Mutating a nanobody against an Lrp/AsnC family regulator

The target is an Lrp/AsnC family transcriptional regulator from Thermoprotei.

Target sequence: MAEILVFIVAEPSRLDSVGRAIKNIAGVKEVASVTGEYDLVVRIEAKDIETALRTVKDSILPIQGIRKTITSIIVEKY

Starting nanobody: DVQLVESGGGLVQPGGSLRLSCAASESIADIDLLAWYRQGPGEQRELVAVITAVLGTYYADSVKGRFTISRDNAKNMVYLLMSNLRPEDTAVYYCNRFGSEPWGQGTQVTVSS

Every structure here is predicted, and every binding outcome is computed from those structures rather than measured.

Problem 1. The first trial makes D32E in the binder's CDR1 loop, with each chain numbered sequentially. Asp32 hydrogen-bonds to target Thr69 and Thr71, including the Thr71 backbone, and lies against the strand from Thr69 through Ile70 to Thr71. Is predicted binding tighter or looser after D32E?

Solution. Far looser. The variant has no reliably modelled complex, so its contacts are unknown. Glutamate keeps the charge but adds a methylene, which may carry the carboxylate past its hydrogen-bond partners. Asp32 stays.

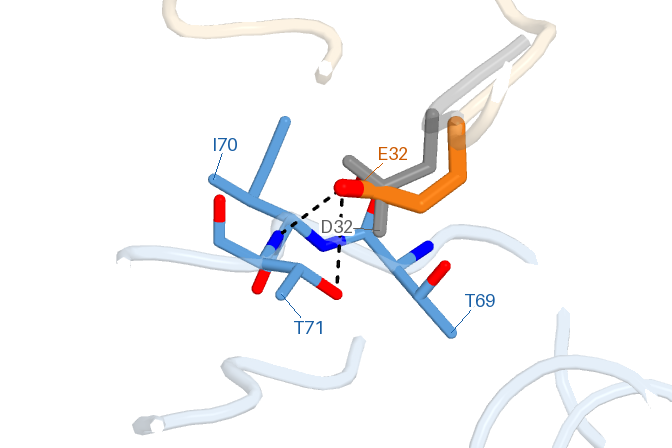
D32E beside target Thr69, Ile70 and Thr71, with the old side chain gray, the new one orange and target residues blue. Here and below, any dashes link polar atoms that lie close in one sampled model; the discussion ignores those that don't recur across predictions.

Problem 2. Binder Phe98, in CDR3, rests on Leu53, Arg54 and Lys57 of a target helix. Is modelled binding preserved, improved, or reduced following F98Y?

Solution. Reduced. Tyr98 touches the same residues and adds a hydrogen bond to the backbone of target Glu50, so the contacts alone do not explain the loss. Perhaps that bond fails to repay the cost of stripping water from the hydroxyl. Phe98 stays.

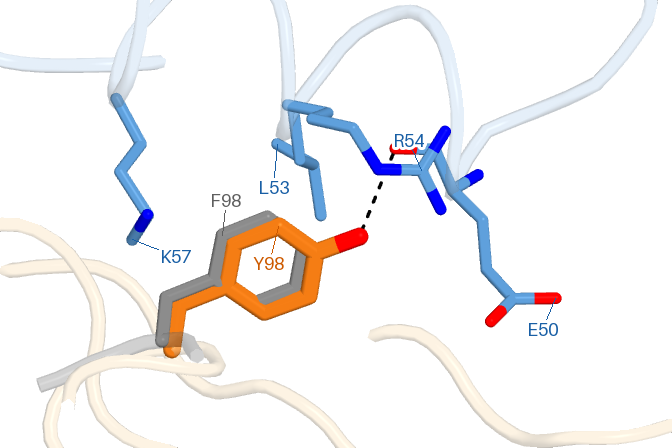
F98Y with target Glu50, Leu53, Arg54 and Lys57.

Problem 3. D32N puts an amide in place of the binder carboxylate that bonds to target Thr69 and Thr71. Is this variant predicted to be the better binder?

Solution. No, it is predicted to be much worse, and it cannot be placed on the target with confidence. Asparagine is about the size of aspartate, but it is neutral and trades an acceptor oxygen for a donor group. Shape alone appears insufficient here.

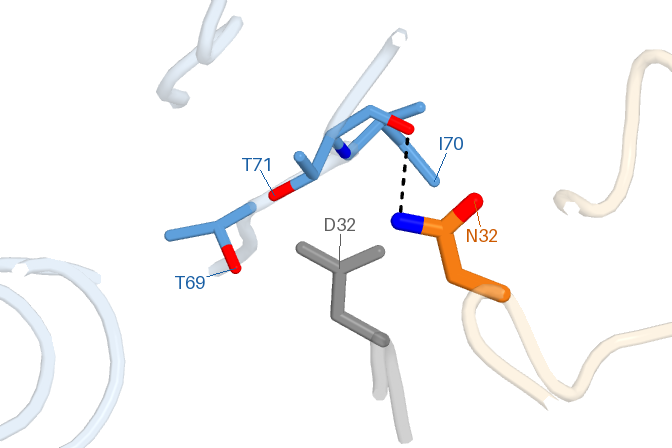
D32N with target Thr69, Ile70 and Thr71.

Problem 4. F98V replaces the binder ring that spans target Leu53, Arg54 and Lys57 with a short, branched side chain. Should we expect tighter or looser binding?

Solution. Looser, in the prediction. Val98 reaches only target Leu53. Elsewhere, binder Asp32 loses its hydrogen bond to target Thr69, and binder Thr52 loses its bond to the target Thr71 backbone. The ring on the helix may therefore help seat the binder against the strand as well.

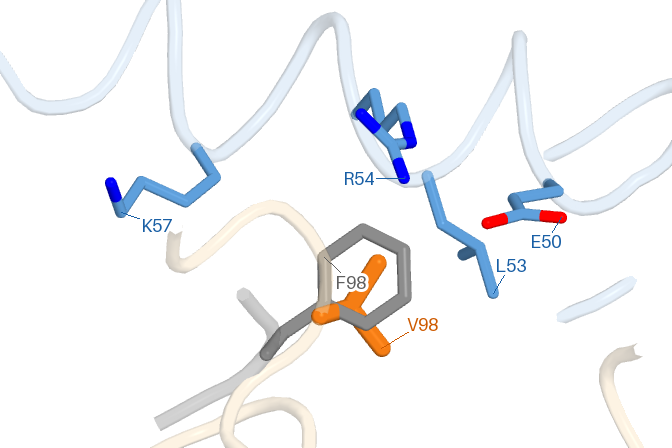
F98V with target Glu50, Leu53, Arg54 and Lys57.

Problem 5. Still on the starting design, D32Y puts an aromatic ring where the binder's aspartate meets target Thr69, Ile70 and Thr71. Is computed binding preserved, improved, or reduced?

Solution. Greatly reduced, with no trustworthy bound arrangement. Tyrosine can form hydrogen bonds, but its hydroxyl sits at the far end of a bulky ring and probably cannot stand in for a compact carboxylate.

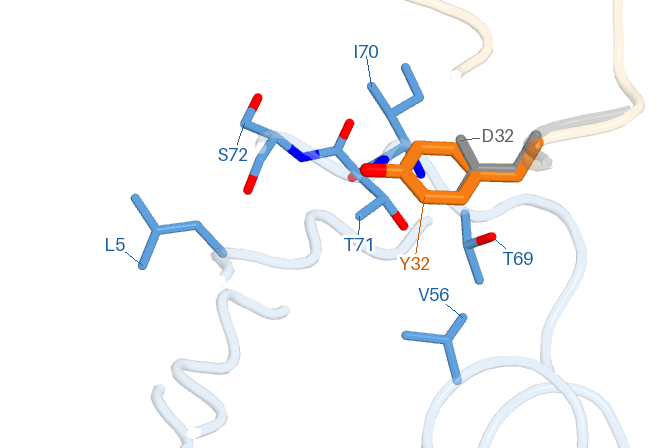
D32Y laid onto the earlier design's pose, with target Leu5, Val56, Thr69, Ile70, Thr71 and Ser72.

Problem 6. F98G removes the binder side chain that lies along target Leu53, Arg54 and Lys57. Is the glycine variant predicted to bind better?

Solution. No, far worse: the prediction yields no convincing complex. Glycine offers the helix no side chain to rest against, and it may also make CDR3 more mobile.

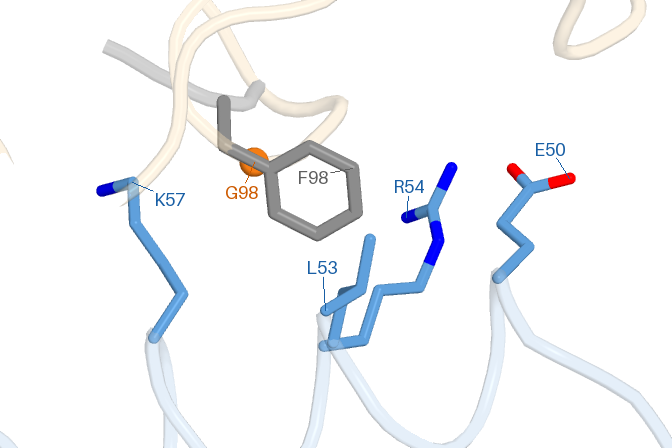
F98G with target Glu50, Leu53, Arg54 and Lys57.

Problem 7. F98W enlarges the binder ring that contacts target Leu53, Arg54 and Lys57. Tighter or looser binding in the model?

Solution. Much looser, and the modelled placement is too uncertain to read contacts from. The indole may be too broad for the site. Since smaller and larger replacements both lose ground, phenylalanine seems a close fit. The starting design remains the best design so far.

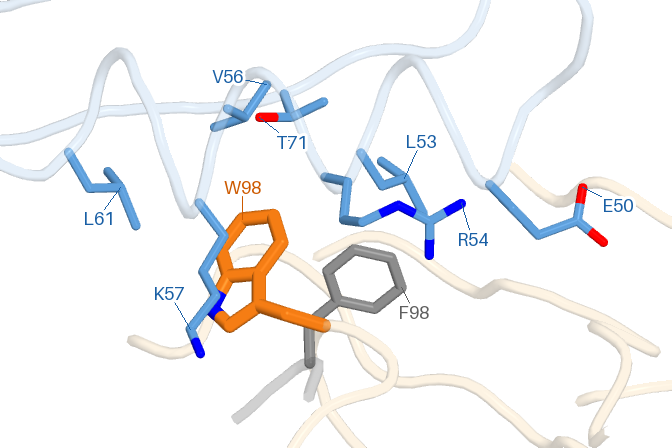
F98W with target Glu50, Leu53, Arg54, Val56, Lys57, Leu61 and Thr71.

Problem 8. Binder Leu33, in CDR1, touches Leu53 and Val56 on the target helix and Thr71 on the strand. Following L33V, is predicted binding preserved, improved, or reduced?

Solution. Reduced. Val33 keeps target Leu53 but gives up Val56 and Thr71. Although still hydrophobic, it is probably too short to bridge helix and strand, and the mutation is dropped.

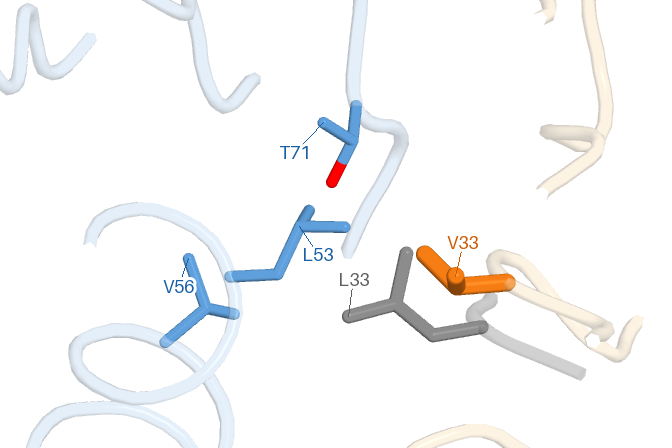
L33V with target Leu53, Val56 and Thr71.

Problem 9. Binder Tyr58, in CDR2, leans on Ile49 of the target helix. Is the Y58M variant predicted to be the better binder here?

Solution. Yes, predicted better. Met58 retains target Ile49 and also touches Glu50, while binder Asp30 gains a salt bridge to target Lys68 elsewhere. Flexible methionine may follow the helix surface more closely than a rigid ring and let the binder settle a little differently. Y58M is carried forward.

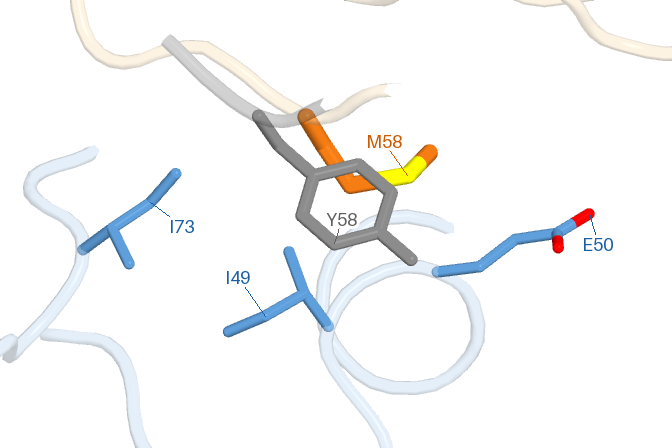
Y58M with target Ile49, Glu50 and Ile73.

Problem 10. With Met58 in place, D32L substitutes a branched hydrocarbon for the binder aspartate bonded to target Thr69 and Thr71. Is binding expected to be tighter or looser?

Solution. It is expected to be far looser, and no dependable binding mode emerges. Leucine branches at the same point as aspartate, but its side chain cannot hydrogen-bond, so it would likely cover polar groups on the strand without satisfying them. Asp32 is retained.

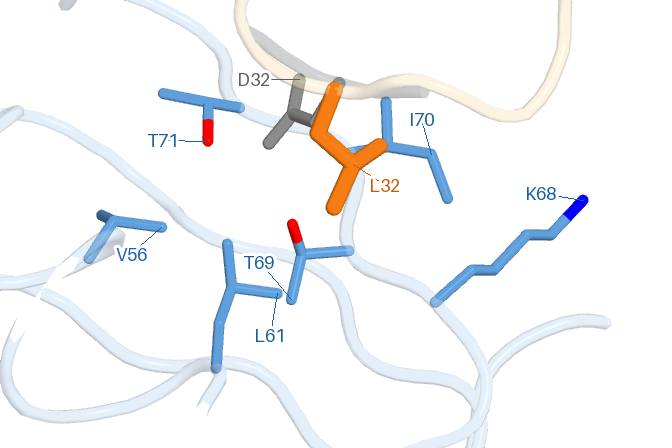
D32L laid onto the earlier design's pose, with target Val56, Leu61, Lys68, Thr69, Ile70 and Thr71.

Problem 11. In the best design so far, binder Leu33 contacts target Leu53 and Val56. Does L33F preserve, improve, or reduce modelled binding?

Solution. It improves it. Phe33 keeps those contacts and extends to target Lys57, Leu61 and Thr71. In addition, binder Val54 now meets target Ser72, and binder Ser100 hydrogen-bonds to target Lys57. The order of valine, leucine and phenylalanine suggests a space between helix and strand that rewards fuller hydrophobic packing. L33F joins Y58M.

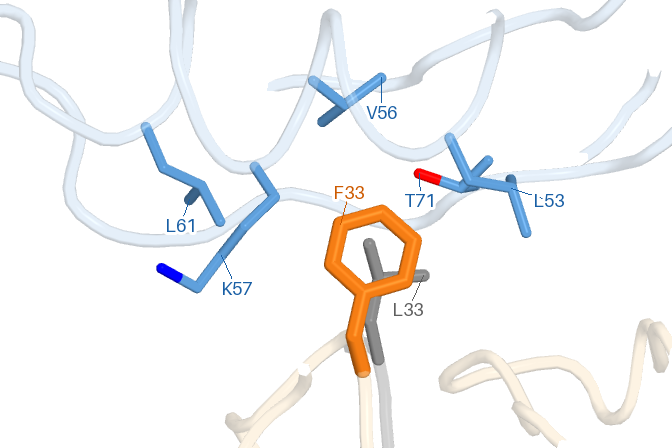
L33F with target Leu53, Val56, Lys57, Leu61 and Thr71.

Problem 12. Binder Gly56, in CDR2, only grazes target Ile73. Is G56L, which adds a hydrophobic side chain there, predicted to make a better binder?

Solution. No, it is predicted to be far worse, with no credible complex to show why. Leucine may collide with the target strand, or the loop may need a backbone conformation that only glycine adopts easily. Gly56 stays.

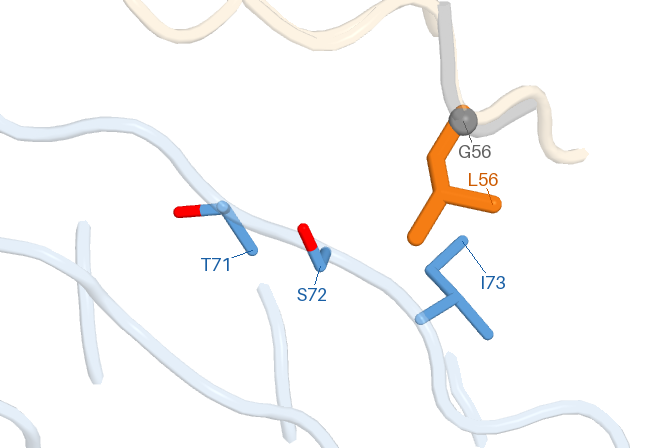
G56L laid onto the earlier design's pose, with target Thr71, Ser72 and Ile73.

Problem 13. D32N is now made on L33F+Y58M, where binder Asp32 still bonds to target Thr69 and Thr71. Is computed binding tighter or looser in this setting?

Solution. Far looser, and the binder's position is again uncertain. The added packing from neighbouring Phe33 apparently cannot make up for losing the carboxylate, so the mutation is dropped.

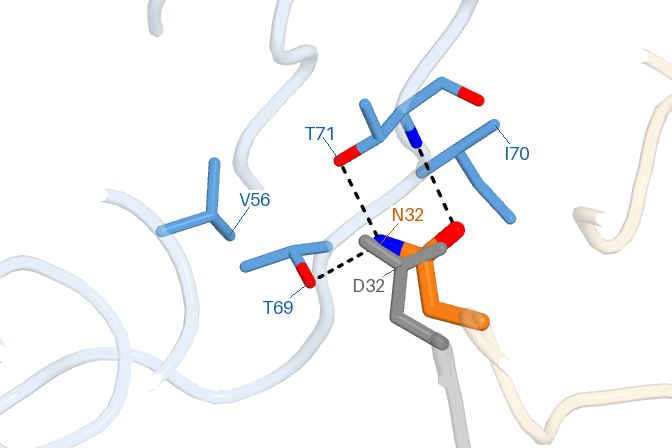
D32N with target Val56, Thr69, Ile70 and Thr71.

Problem 14. Binder Val54, in CDR2, sits against Ile70 and Ser72 of the target strand. V54G removes its side chain. Is predicted binding preserved, improved, or reduced?

Solution. Improved. The backbone of Gly54 hydrogen-bonds to the backbone of target Thr71. Binder Thr52 gains contact with target Leu53, while Leu47 in the binder framework loses contact with target Glu50. Removing the branched side chain plausibly lets the loop approach or turn enough to pair with the strand. V54G is kept.

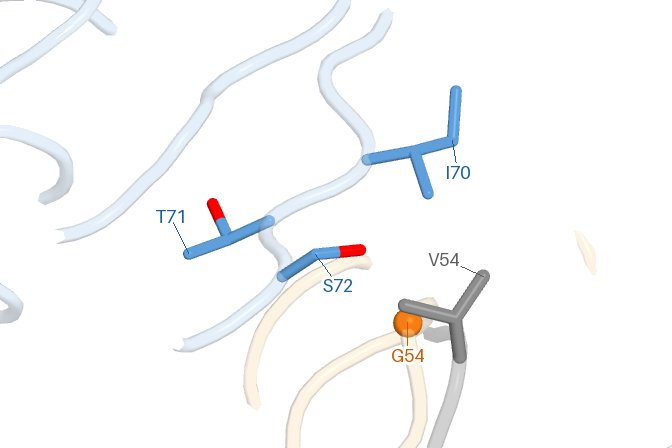
V54G with target Ile70, Thr71 and Ser72.

Problem 15. On L33F+V54G+Y58M, D32K reverses the charge of the binder residue bonded to target Thr69 and Thr71. Is this variant predicted to be the better binder?

Solution. No, predicted much worse, without a well-defined complex. Lysine is long and donates hydrogen bonds where aspartate accepts them, which probably mismatches the strand. Repulsion from nearby target Lys68 could also contribute. Asp32 stays.

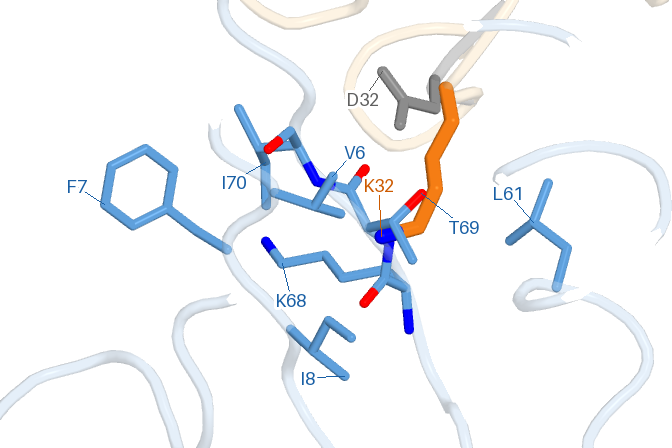
D32K laid onto the earlier design's pose, with target Val6, Phe7, Ile8, Leu61, Lys68, Thr69 and Ile70.

Problem 16. Binder Asp32 bonds to target Thr69 and Thr71, and binder Gly54 now bonds to the same strand. Is predicted binding tighter or looser after D32N on this design?

Solution. Much looser, again with no reliable placement. The CDR2 backbone bond seems to supplement the aspartate's bonds without being able to replace them, and the mutation is not kept.

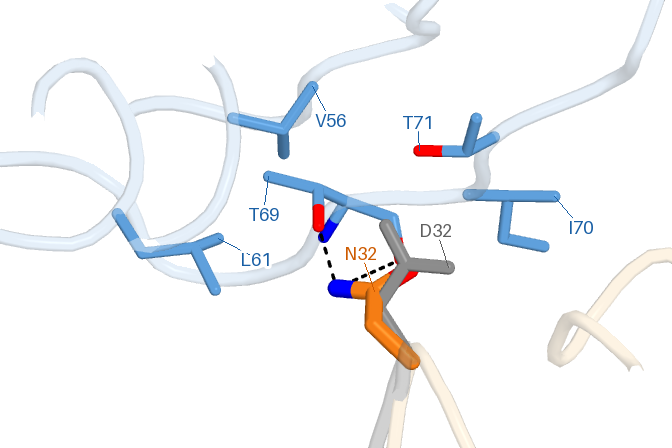
D32N with target Val56, Leu61, Thr69, Ile70 and Thr71.

The best design overall is L33F+V54G+Y58M. It is predicted to bind far better than the starting design, and its interface is modelled with confidence.

Final sequence: DVQLVESGGGLVQPGGSLRLSCAASESIADIDFLAWYRQGPGEQRELVAVITAGLGTMYADSVKGRFTISRDNAKNMVYLLMSNLRPEDTAVYYCNRFGSEPWGQGTQVTVSS

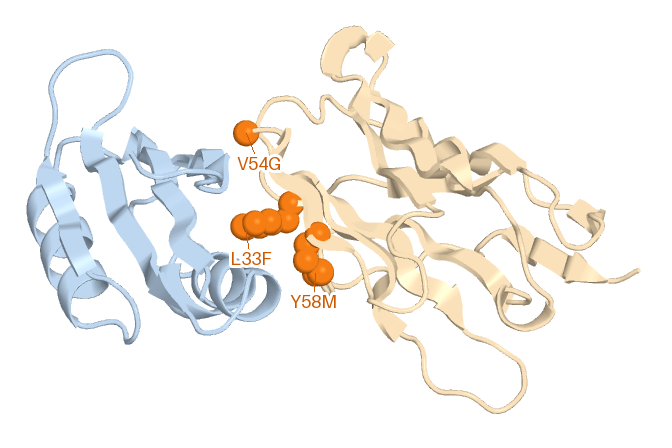
The whole final complex, with the target pale blue, the binder pale orange and the side chains that differ from the start as orange spheres.

The predictions favor a binder that hydrogen-bonds to the target strand while covering the adjacent helix with hydrophobic side chains. At the strand, they favor aspartate at binder position 32, facing target Thr69 and Thr71, and glycine at position 54, which joins binder Thr52 in bonding to the target Thr71 backbone. At the helix, they favor phenylalanine at binder position 33 to reach from target Leu53, Val56 and Lys57 to Leu61 and Thr71, phenylalanine at 98 over target Leu53, Arg54 and Lys57, and flexible methionine at 58 against target Ile49 and Glu50. Binder Asp30 and Ser100 add polar links to target Lys68 and Lys57 respectively, though no trial tests them directly.

The predictions most strongly disfavor replacing binder Asp32, even with glutamate or asparagine, putting leucine at position 56, or putting glycine or tryptophan at 98. Tyrosine or valine at 98 and valine at 33 cost less, but are also best avoided on this evidence.